Mutating a minibinder against a nucleotidyltransferase family protein

The target was a nucleotidyltransferase family protein from a Chlorobiota bacterium.

Target sequence: MPVFDLLKRITGIFKSLNIPYMLSGSMAMNFYSVTRATRDIDIVVHIQEKNIENFISNLNDFYFNKETIKKEIRKKGMFNIIDFKSGFKVDIIILKDTDYFLQAFKNKKISNELGYEIYVISLEDLILSKILWIQQLQSEKQKEDIKMLLNSDNIDIQYINKWINNLNLNTFGLI

Starting binder sequence: QSVEELIEELRELINELEERVTDKTLKEQVEGFFALLDQIEEDRDEMSEEQIKDYLRRMIAGVEEMLQ

Co-folded model of the target and the binder:
Amino acid sequence: MPVFDLLKRITGIFKSLNIPYMLSGSMAMNFYSVTRATRDIDIVVHIQEKNIENFISNLNDFYFNKETIKKEIRKKGMFNIIDFKSGFKVDIIILKDTDYFLQAFKNKKISNELGYEIYVISLEDLILSKILWIQQLQSEKQKEDIKMLLNSDNIDIQYINKWINNLNLNTFGLI
Amino acid sequence: QSVEELIEELRELINELEERVTDKTLKEQVEGFFALLDQIEEDRDEMSEEQIKDYLRRMIAGVEEMLQ
Repeated sequence: MPVFDLLKRITGIFKSLNIPYMLSGSMAMNFYSVTRATRDIDIVVHIQEKNIENFISNLNDFYFNKETIKKEIRKKGMFNIIDFKSGFKVDIIILKDTDYFLQAFKNKKISNELGYEIYVISLEDLILSKILWIQQLQSEKQKEDIKMLLNSDNIDIQYINKWINNLNLNTFGLI
Repeated sequence: QSVEELIEELRELINELEERVTDKTLKEQVEGFFALLDQIEEDRDEMSEEQIKDYLRRMIAGVEEMLQ
């Protein structure tokens, strides 16, 4: 599967450079028994400005805009890179220095389900990330994803509710 | 080989791949390659000719491999 080959290559780069990361977005749902056919790879990374040049020097297989990468890392935003081999893009989200995003990054899990170590957003934080996304743009697909994830076993609903209240999030009746 | 010749060669290869594709994953890759080519063309004034040619040649090689 080309998208899983891409996932291995990009997480391999982060690992080799000691850049902490976690897989998020719809691809991460596959680690929680919610099959989602997606070509979108979303990765949260903790990268510092001093490491930008080293990071860029390892992107030989990707199309990217160097000035955009520098700008977005400095402002803790997001950018994409595009894989020449597959045509698929990777969305790279820079870790924000707020209490919630730091907690979510701390909660990341190690998985070996793909035959190698990969860091993945926790179930609860995946749910919260989708709730955060629908604050900006409501999507029936995102709401369906939230419902499917909420049917998982052993959900820490108190943790989710804590952050919903702390961040004053509208759940649109989903929780 | 000029940038324009490389772009035309690449479009022809992506079109050939598109005509052969019946699989959803490969269809999404074709869409991704068209989008990437469009992005390179939009960014053309921000890059050197040598860098553009390098990107186009990499894409050509990738699409040719898929056509094997």

All structures and effects on binding below were computed, and none was checked by experiment.

1. The thing to know about binder mutation Met59→Ala is that it greatly strengthened predicted binding. Both side chains, on helix 3, contacted target Phe84. With alanine, binder Phe33 traded target Lys85 for Phe84, while binder Gln29 and Tyr55 gained hydrogen bonds to the target backbone at Ser86 and Phe64, respectively. The smaller residue probably let the binder settle around Phe84. This design became the baseline.

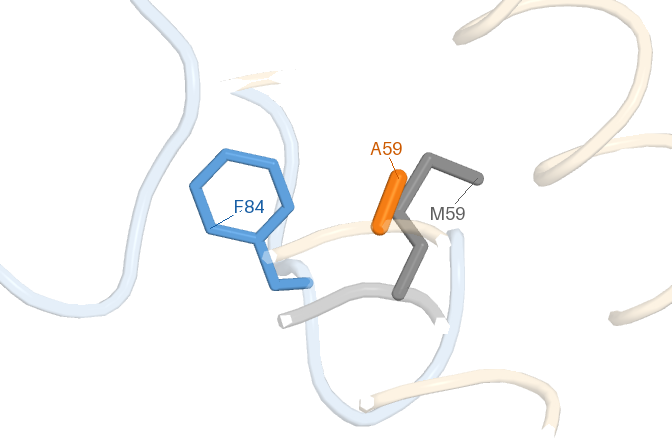
Met59→Ala beside target Phe84, with the old side chain gray, the new one orange and the target blue. Only one of the repeated predictions is pictured each time, with dashes for its possible hydrogen bonds; a bond that most other predictions lack is treated as absent in the text.

2. For Glu42→Lys/Tyr55→Asn, the predicted effect on binding was favorable. Position 42, on helix 2, had no lasting target contact either way. On helix 3, Asn55 still met target Tyr63 but gave up tyrosine's contact with Phe84 and its hydrogen bond to the Phe64 backbone. Those losses did not explain the gain, and neither mutation was tried alone. Both were carried forward.

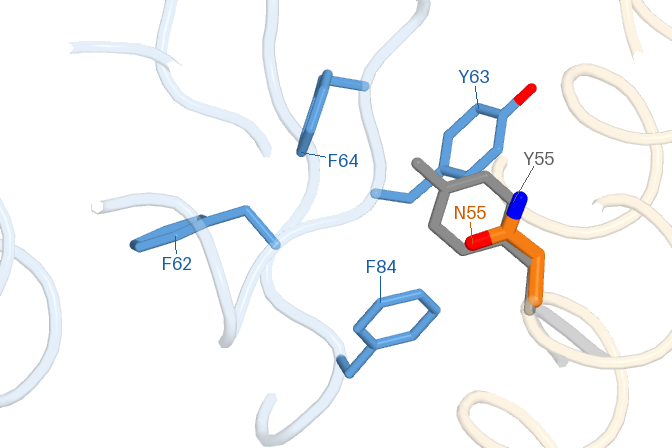
Tyr55→Asn with target Phe62, Tyr63, Phe64 and Phe84.

3. The Ala59→Ile design fell far short of the baseline in modeled binding. Isoleucine still contacted target Phe84, binder Asn55 reached that ring too, and binder Phe33 regained target Lys85, as in the methionine design. Both larger residues fared much worse than alanine, suggesting that bulk here disturbed the fit. Ala59 stayed.

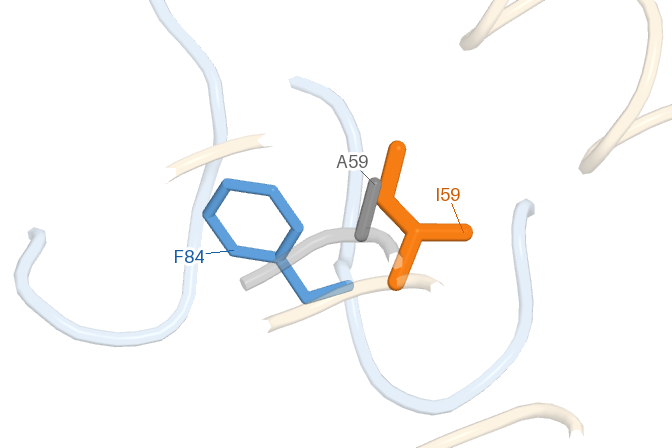
Ala59→Ile beside target Phe84.

4. Once Glu28→Gln/Ile40→Lys was introduced, the predicted interaction weakened sharply. In the baseline, these helix 2 residues met different patches: Glu28 lay against target Arg39 and Phe88, and Ile40 against target Tyr63. The mutant could not be placed reliably, so its contacts were unknown. Putting a charge into a hydrophobic contact was a plausible cause, though not an isolated one. The pair was dropped.

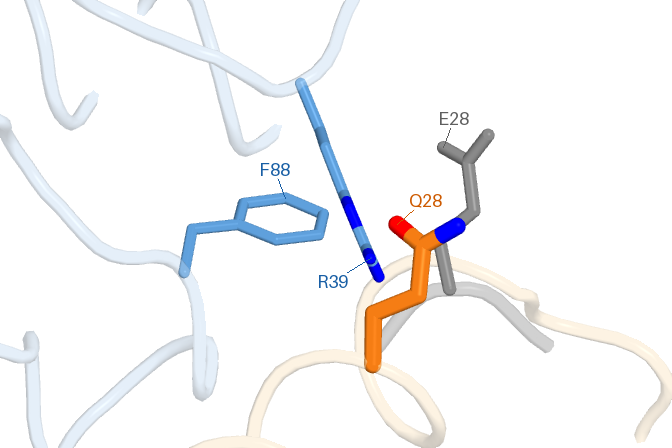
Glu28→Gln laid onto the earlier design's pose, near target Arg39 and Phe88.

5. The computed outcome of Arg58→Tyr was a loss of binding. From helix 3, arginine had contacted target Phe84 and hydrogen-bonded to the backbone of target Asn60. Tyrosine kept only the Phe84 contact, and binder Glu28 also lost target Phe88. A rigid ring may have fitted this spot less well than a flexible polar chain. The baseline was unchanged.

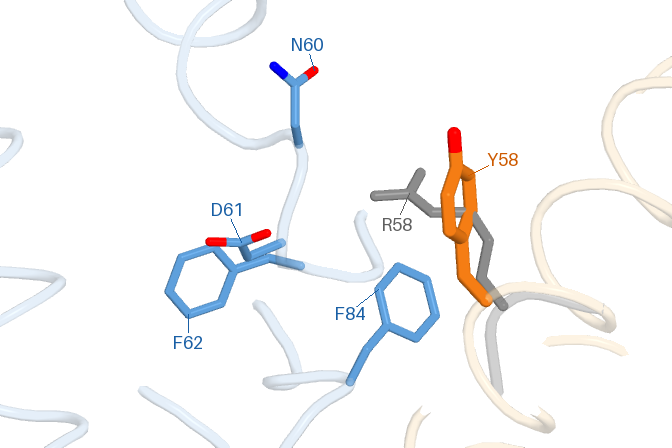
Arg58→Tyr with target Asn60, Asp61, Phe62 and Phe84.

6. With Glu28→His, predicted binding came out weaker than for the baseline. Histidine still rested against target Arg39 and Phe88, but the hydrogen bond from the binder's backbone to Arg39 disappeared. Removing a negative charge beside that arginine may also have cost some attraction. Histidine was not kept.

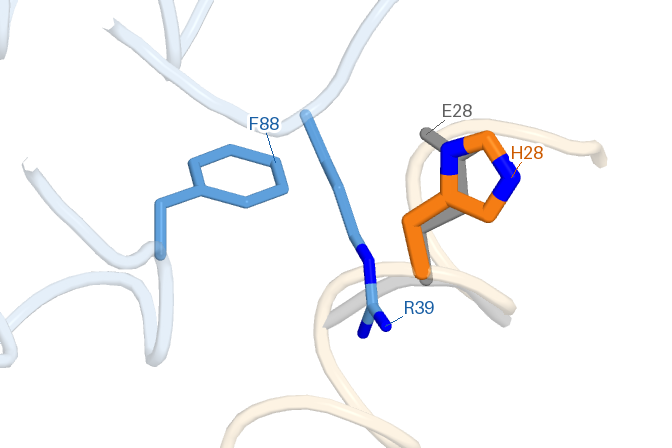
Glu28→His beside target Arg39 and Phe88.

7. The main point about Glu28→Gln/Gln39→Lys/Glu46→Leu is that it weakened the modeled interaction. Along helix 2, Gln28 kept its neighbors but, like histidine, lost the backbone hydrogen bond to target Arg39. Lys39 preserved the contacts with target Tyr63 and Ile82, while Leu46 only grazed target Asn65, to which glutamate had hydrogen-bonded. Either lost bond could have mattered, and all three mutations were discarded.

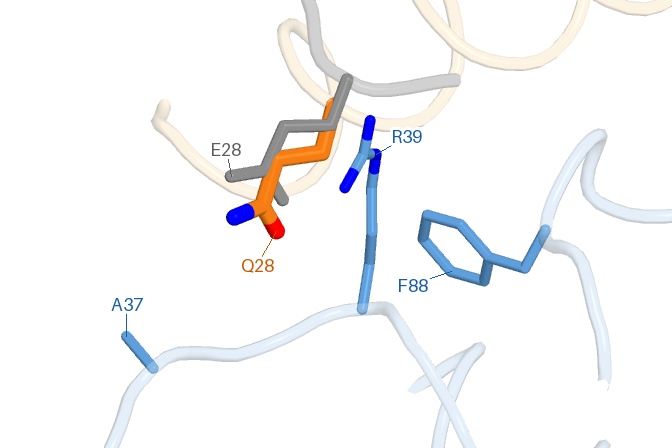
Glu28→Gln with target Ala37, Arg39 and Phe88.

8. For Asp43→Ser, the predicted effect was strongly unfavorable. Both residues hydrogen-bonded from helix 2 to target Tyr63. Elsewhere, the backbone of binder Gln39 gained a bond to Tyr63, and binder Glu28 lost target Phe88. These shifts hardly explained so large a drop, although the carboxylate's charge or reach may have been important. Asp43 remained.

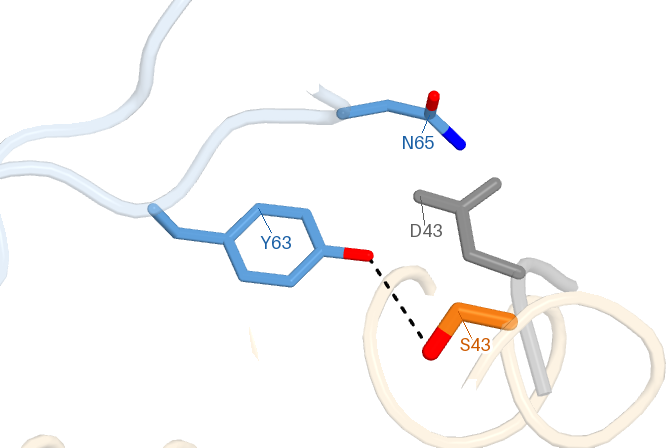
Asp43→Ser beside target Tyr63 and Asn65.

9. The Glu31→Asp/Leu36→Ala/Ile40→Phe design underperformed the baseline by a wide margin in predicted binding. On helix 2, Glu31 had formed a salt bridge with target Arg39, Leu36 had nestled among target Tyr63, Ile82 and Phe84, and Ile40 had leaned on Tyr63. No trustworthy arrangement emerged for the mutant. It may have hollowed out one part of the hydrophobic contact while crowding another, but the effects could not be separated. None was retained.

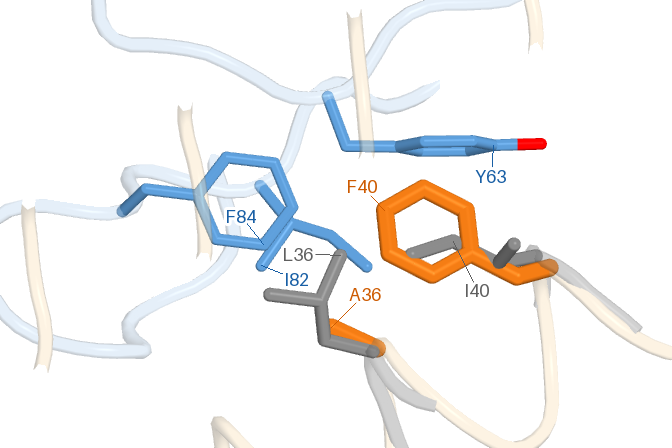
Leu36→Ala/Ile40→Phe with target Tyr63, Ile82 and Phe84.

10. Once Glu28→Asp/Arg58→Lys/Met66→Ile was introduced, the computed interaction strengthened. Asp28 kept the negative charge, the backbone bond to target Arg39 and the contact with target Phe88. Lys58 engaged target Asn60 and Phe84 as arginine had, and position 66 on helix 3 still only brushed target Lys85. Binder Asn55 gained target Phe84, while binder Gln29 and Gln39 lost target Pro2 and Ile82, respectively. No single change clearly accounted for the gain, and all three mutations entered the baseline.

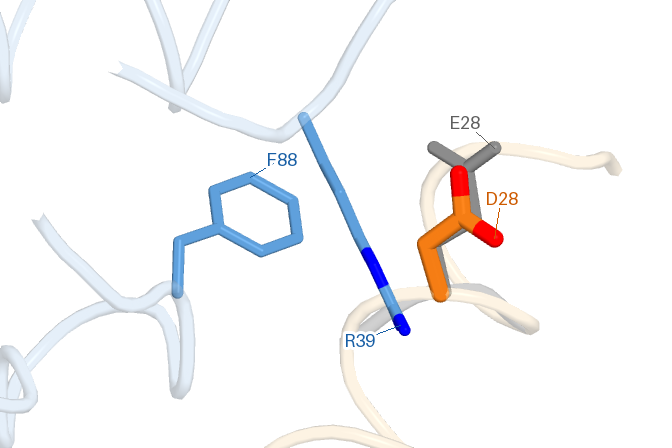
Glu28→Asp beside target Arg39 and Phe88.

11. The outcome of Glu19→Ala/Ile52→Thr was essentially no change in predicted binding. Position 19 on helix 1 and position 52 on helix 3 made no persistent contact with the target before or after, which probably explained their tolerance. The baseline stood.

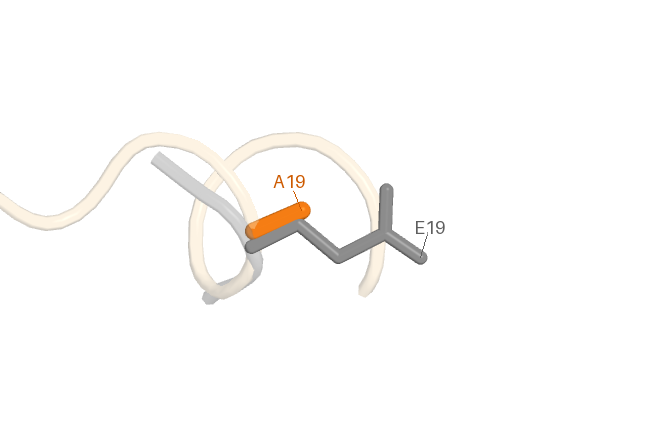
Glu19→Ala, with no target residue near enough to be drawn.

12. With Gln29→Phe/Glu46→Asp/Asn55→Phe, modeled binding came out about equal to the baseline. On helix 2, Phe29 lay against target Pro2, Ser86 and Phe88 but lacked glutamine's hydrogen bond to the Ser86 backbone. Asp46 kept the bond to target Asn65, and Phe55 added target Phe64. Binder Gln39 and Met47 also picked up target Ile82 and Asn65, respectively. The extra packing may merely have offset the lost bond, and the mutations were not adopted.

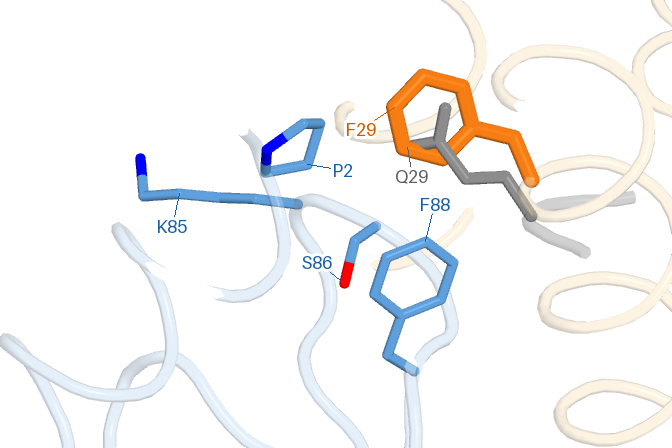
Gln29→Phe with target Pro2, Lys85, Ser86 and Phe88.

13. The thing to know about Glu31→Leu is that it left predicted binding roughly where it was. The salt bridge to target Arg39 gave way to nonpolar contact with the same residue. Salt bridges exposed to water often contribute little net energy, so packing along the arginine may have been a fair exchange. Glu31 stayed.

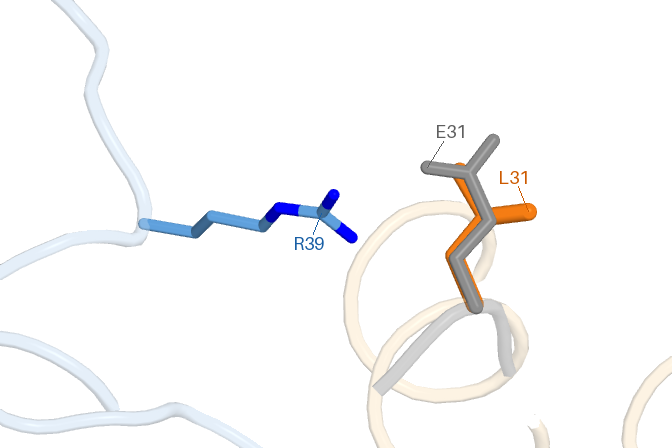
Glu31→Leu beside target Arg39.

14. For Asp43→Glu, the computed effect on binding was neutral. In this baseline, aspartate hydrogen-bonded to target Tyr63 and Asn65. Glutamate kept both bonds while shifting its packing from Tyr63 to Asn65. Set beside the serine result, this suggested that the carboxylate mattered more than the exact chain length. Aspartate was kept.

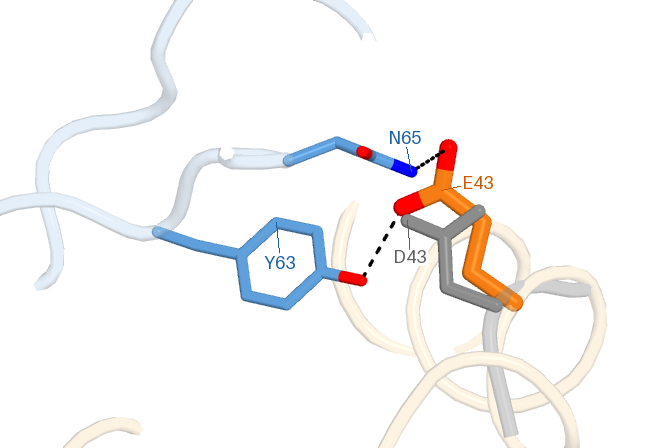
Asp43→Glu beside target Tyr63 and Asn65.

15. The Gln1→Met/Gln29→Tyr/Asn55→Phe design roughly matched the baseline in predicted binding. The binder's first residue had no stable target contact in either form. Tyr29 exchanged the hydrogen bond to target Ser86 for packing across Pro2, Ser86 and Phe88, and Phe55 again reached target Phe64. Binder Gln39 and Met47 gained the same contacts as in design 12. More aromatic surface again brought no clear benefit, and the baseline held.

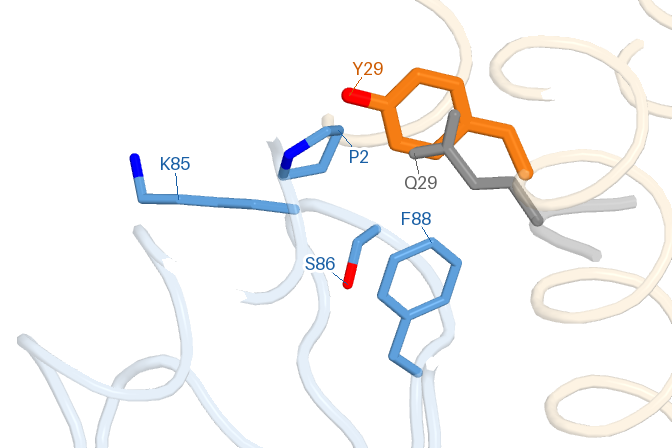
Gln29→Tyr with target Pro2, Lys85, Ser86 and Phe88.

16. Once Gln29→Met/Glu46→Gln/Lys58→Gln was introduced, the modeled interaction persisted at about the same strength. Met29 made the same trade as the aromatic residues, and binder Gln39 regained target Ile82. Gln46 bonded to target Asn65 without needing a charge. Gln58 stayed against target Phe84 but lost the bond to the Asn60 backbone, suggesting that this bond was dispensable or compensated here. These mutations were set aside.

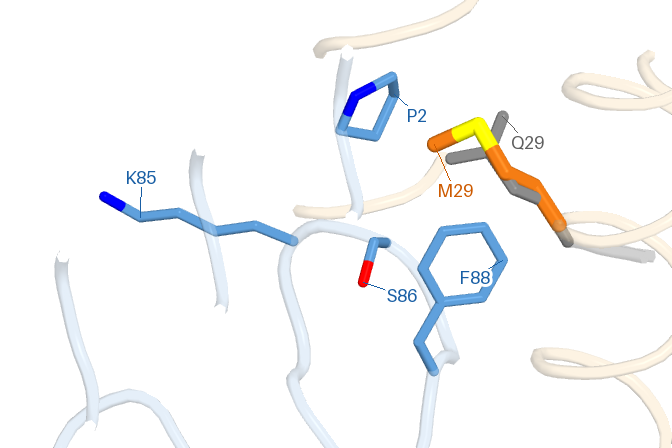
Gln29→Met with target Pro2, Lys85, Ser86 and Phe88.

17. The predicted outcome of Gly32→Ala/Ile40→Asp was a large loss of binding. On helix 2, Gly32 had just skimmed target Gly87, and Ile40 had rested on target Tyr63. The mutant's placement was too uncertain to assign contacts. Aspartate would be a poor substitute for a hydrophobic partner of that ring, and the added methyl at 32 might also have crowded the target. Neither was kept.

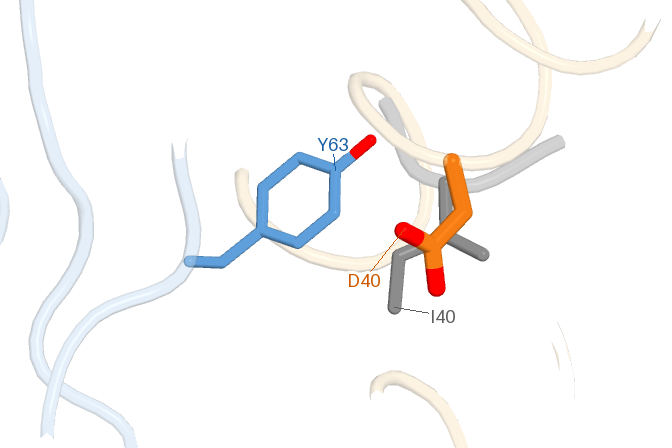
Ile40→Asp laid onto the earlier design's pose, near target Tyr63.

18. With Lys58→Arg, predicted binding came out about level with the baseline. Both long, positive side chains contacted target Phe84 and hydrogen-bonded to the backbone of target Asn60. This reversal suggested that the gain in design 10 owed more to Asp28, Ile66 or both than to Lys58. Lysine remained.

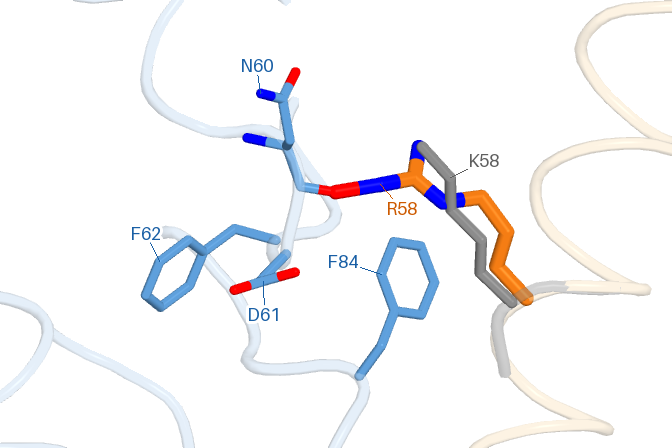
Lys58→Arg with target Asn60, Asp61, Phe62 and Phe84.

The best overall was design 10, which carried Glu28→Asp/Glu42→Lys/Tyr55→Asn/Arg58→Lys/Met59→Ala/Met66→Ile. Its interface was modeled with confidence, and it was predicted to bind far better than the starting binder.

Final binder sequence: QSVEELIEELRELINELEERVTDKTLKDQVEGFFALLDQIEKDRDEMSEEQIKDNLRKAIAGVEEILQ

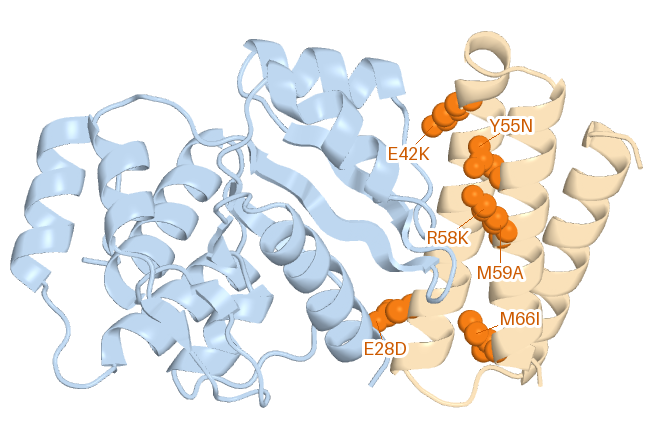
The whole final complex, with the target pale blue, the binder pale orange and side chains that differ from the start as orange spheres.

The predictions favored a binder whose helices 2 and 3 covered target Tyr63, Ile82 and Phe84 with hydrophobic Phe33, Leu36 and Ile40, alongside a small residue at 59. Alanine there was the clearest single gain. Around that center, they favored an acidic residue at binder position 28 near target Arg39, aspartate or glutamate at 43 near target Tyr63 and Asn65, and a flexible polar chain such as lysine or arginine at 58. Binder position 31 accepted leucine. In combined mutations, 29 and 55 accepted larger nonpolar groups, and 46 accepted other hydrogen-bonding residues, all without a clear gain.

The predictions argued against methionine or isoleucine at binder position 59, serine at 43, tyrosine at 58 and removing the acid at 28. They also favored leaving Ile40 alone: every design that replaced it fared far worse, although each carried other mutations too.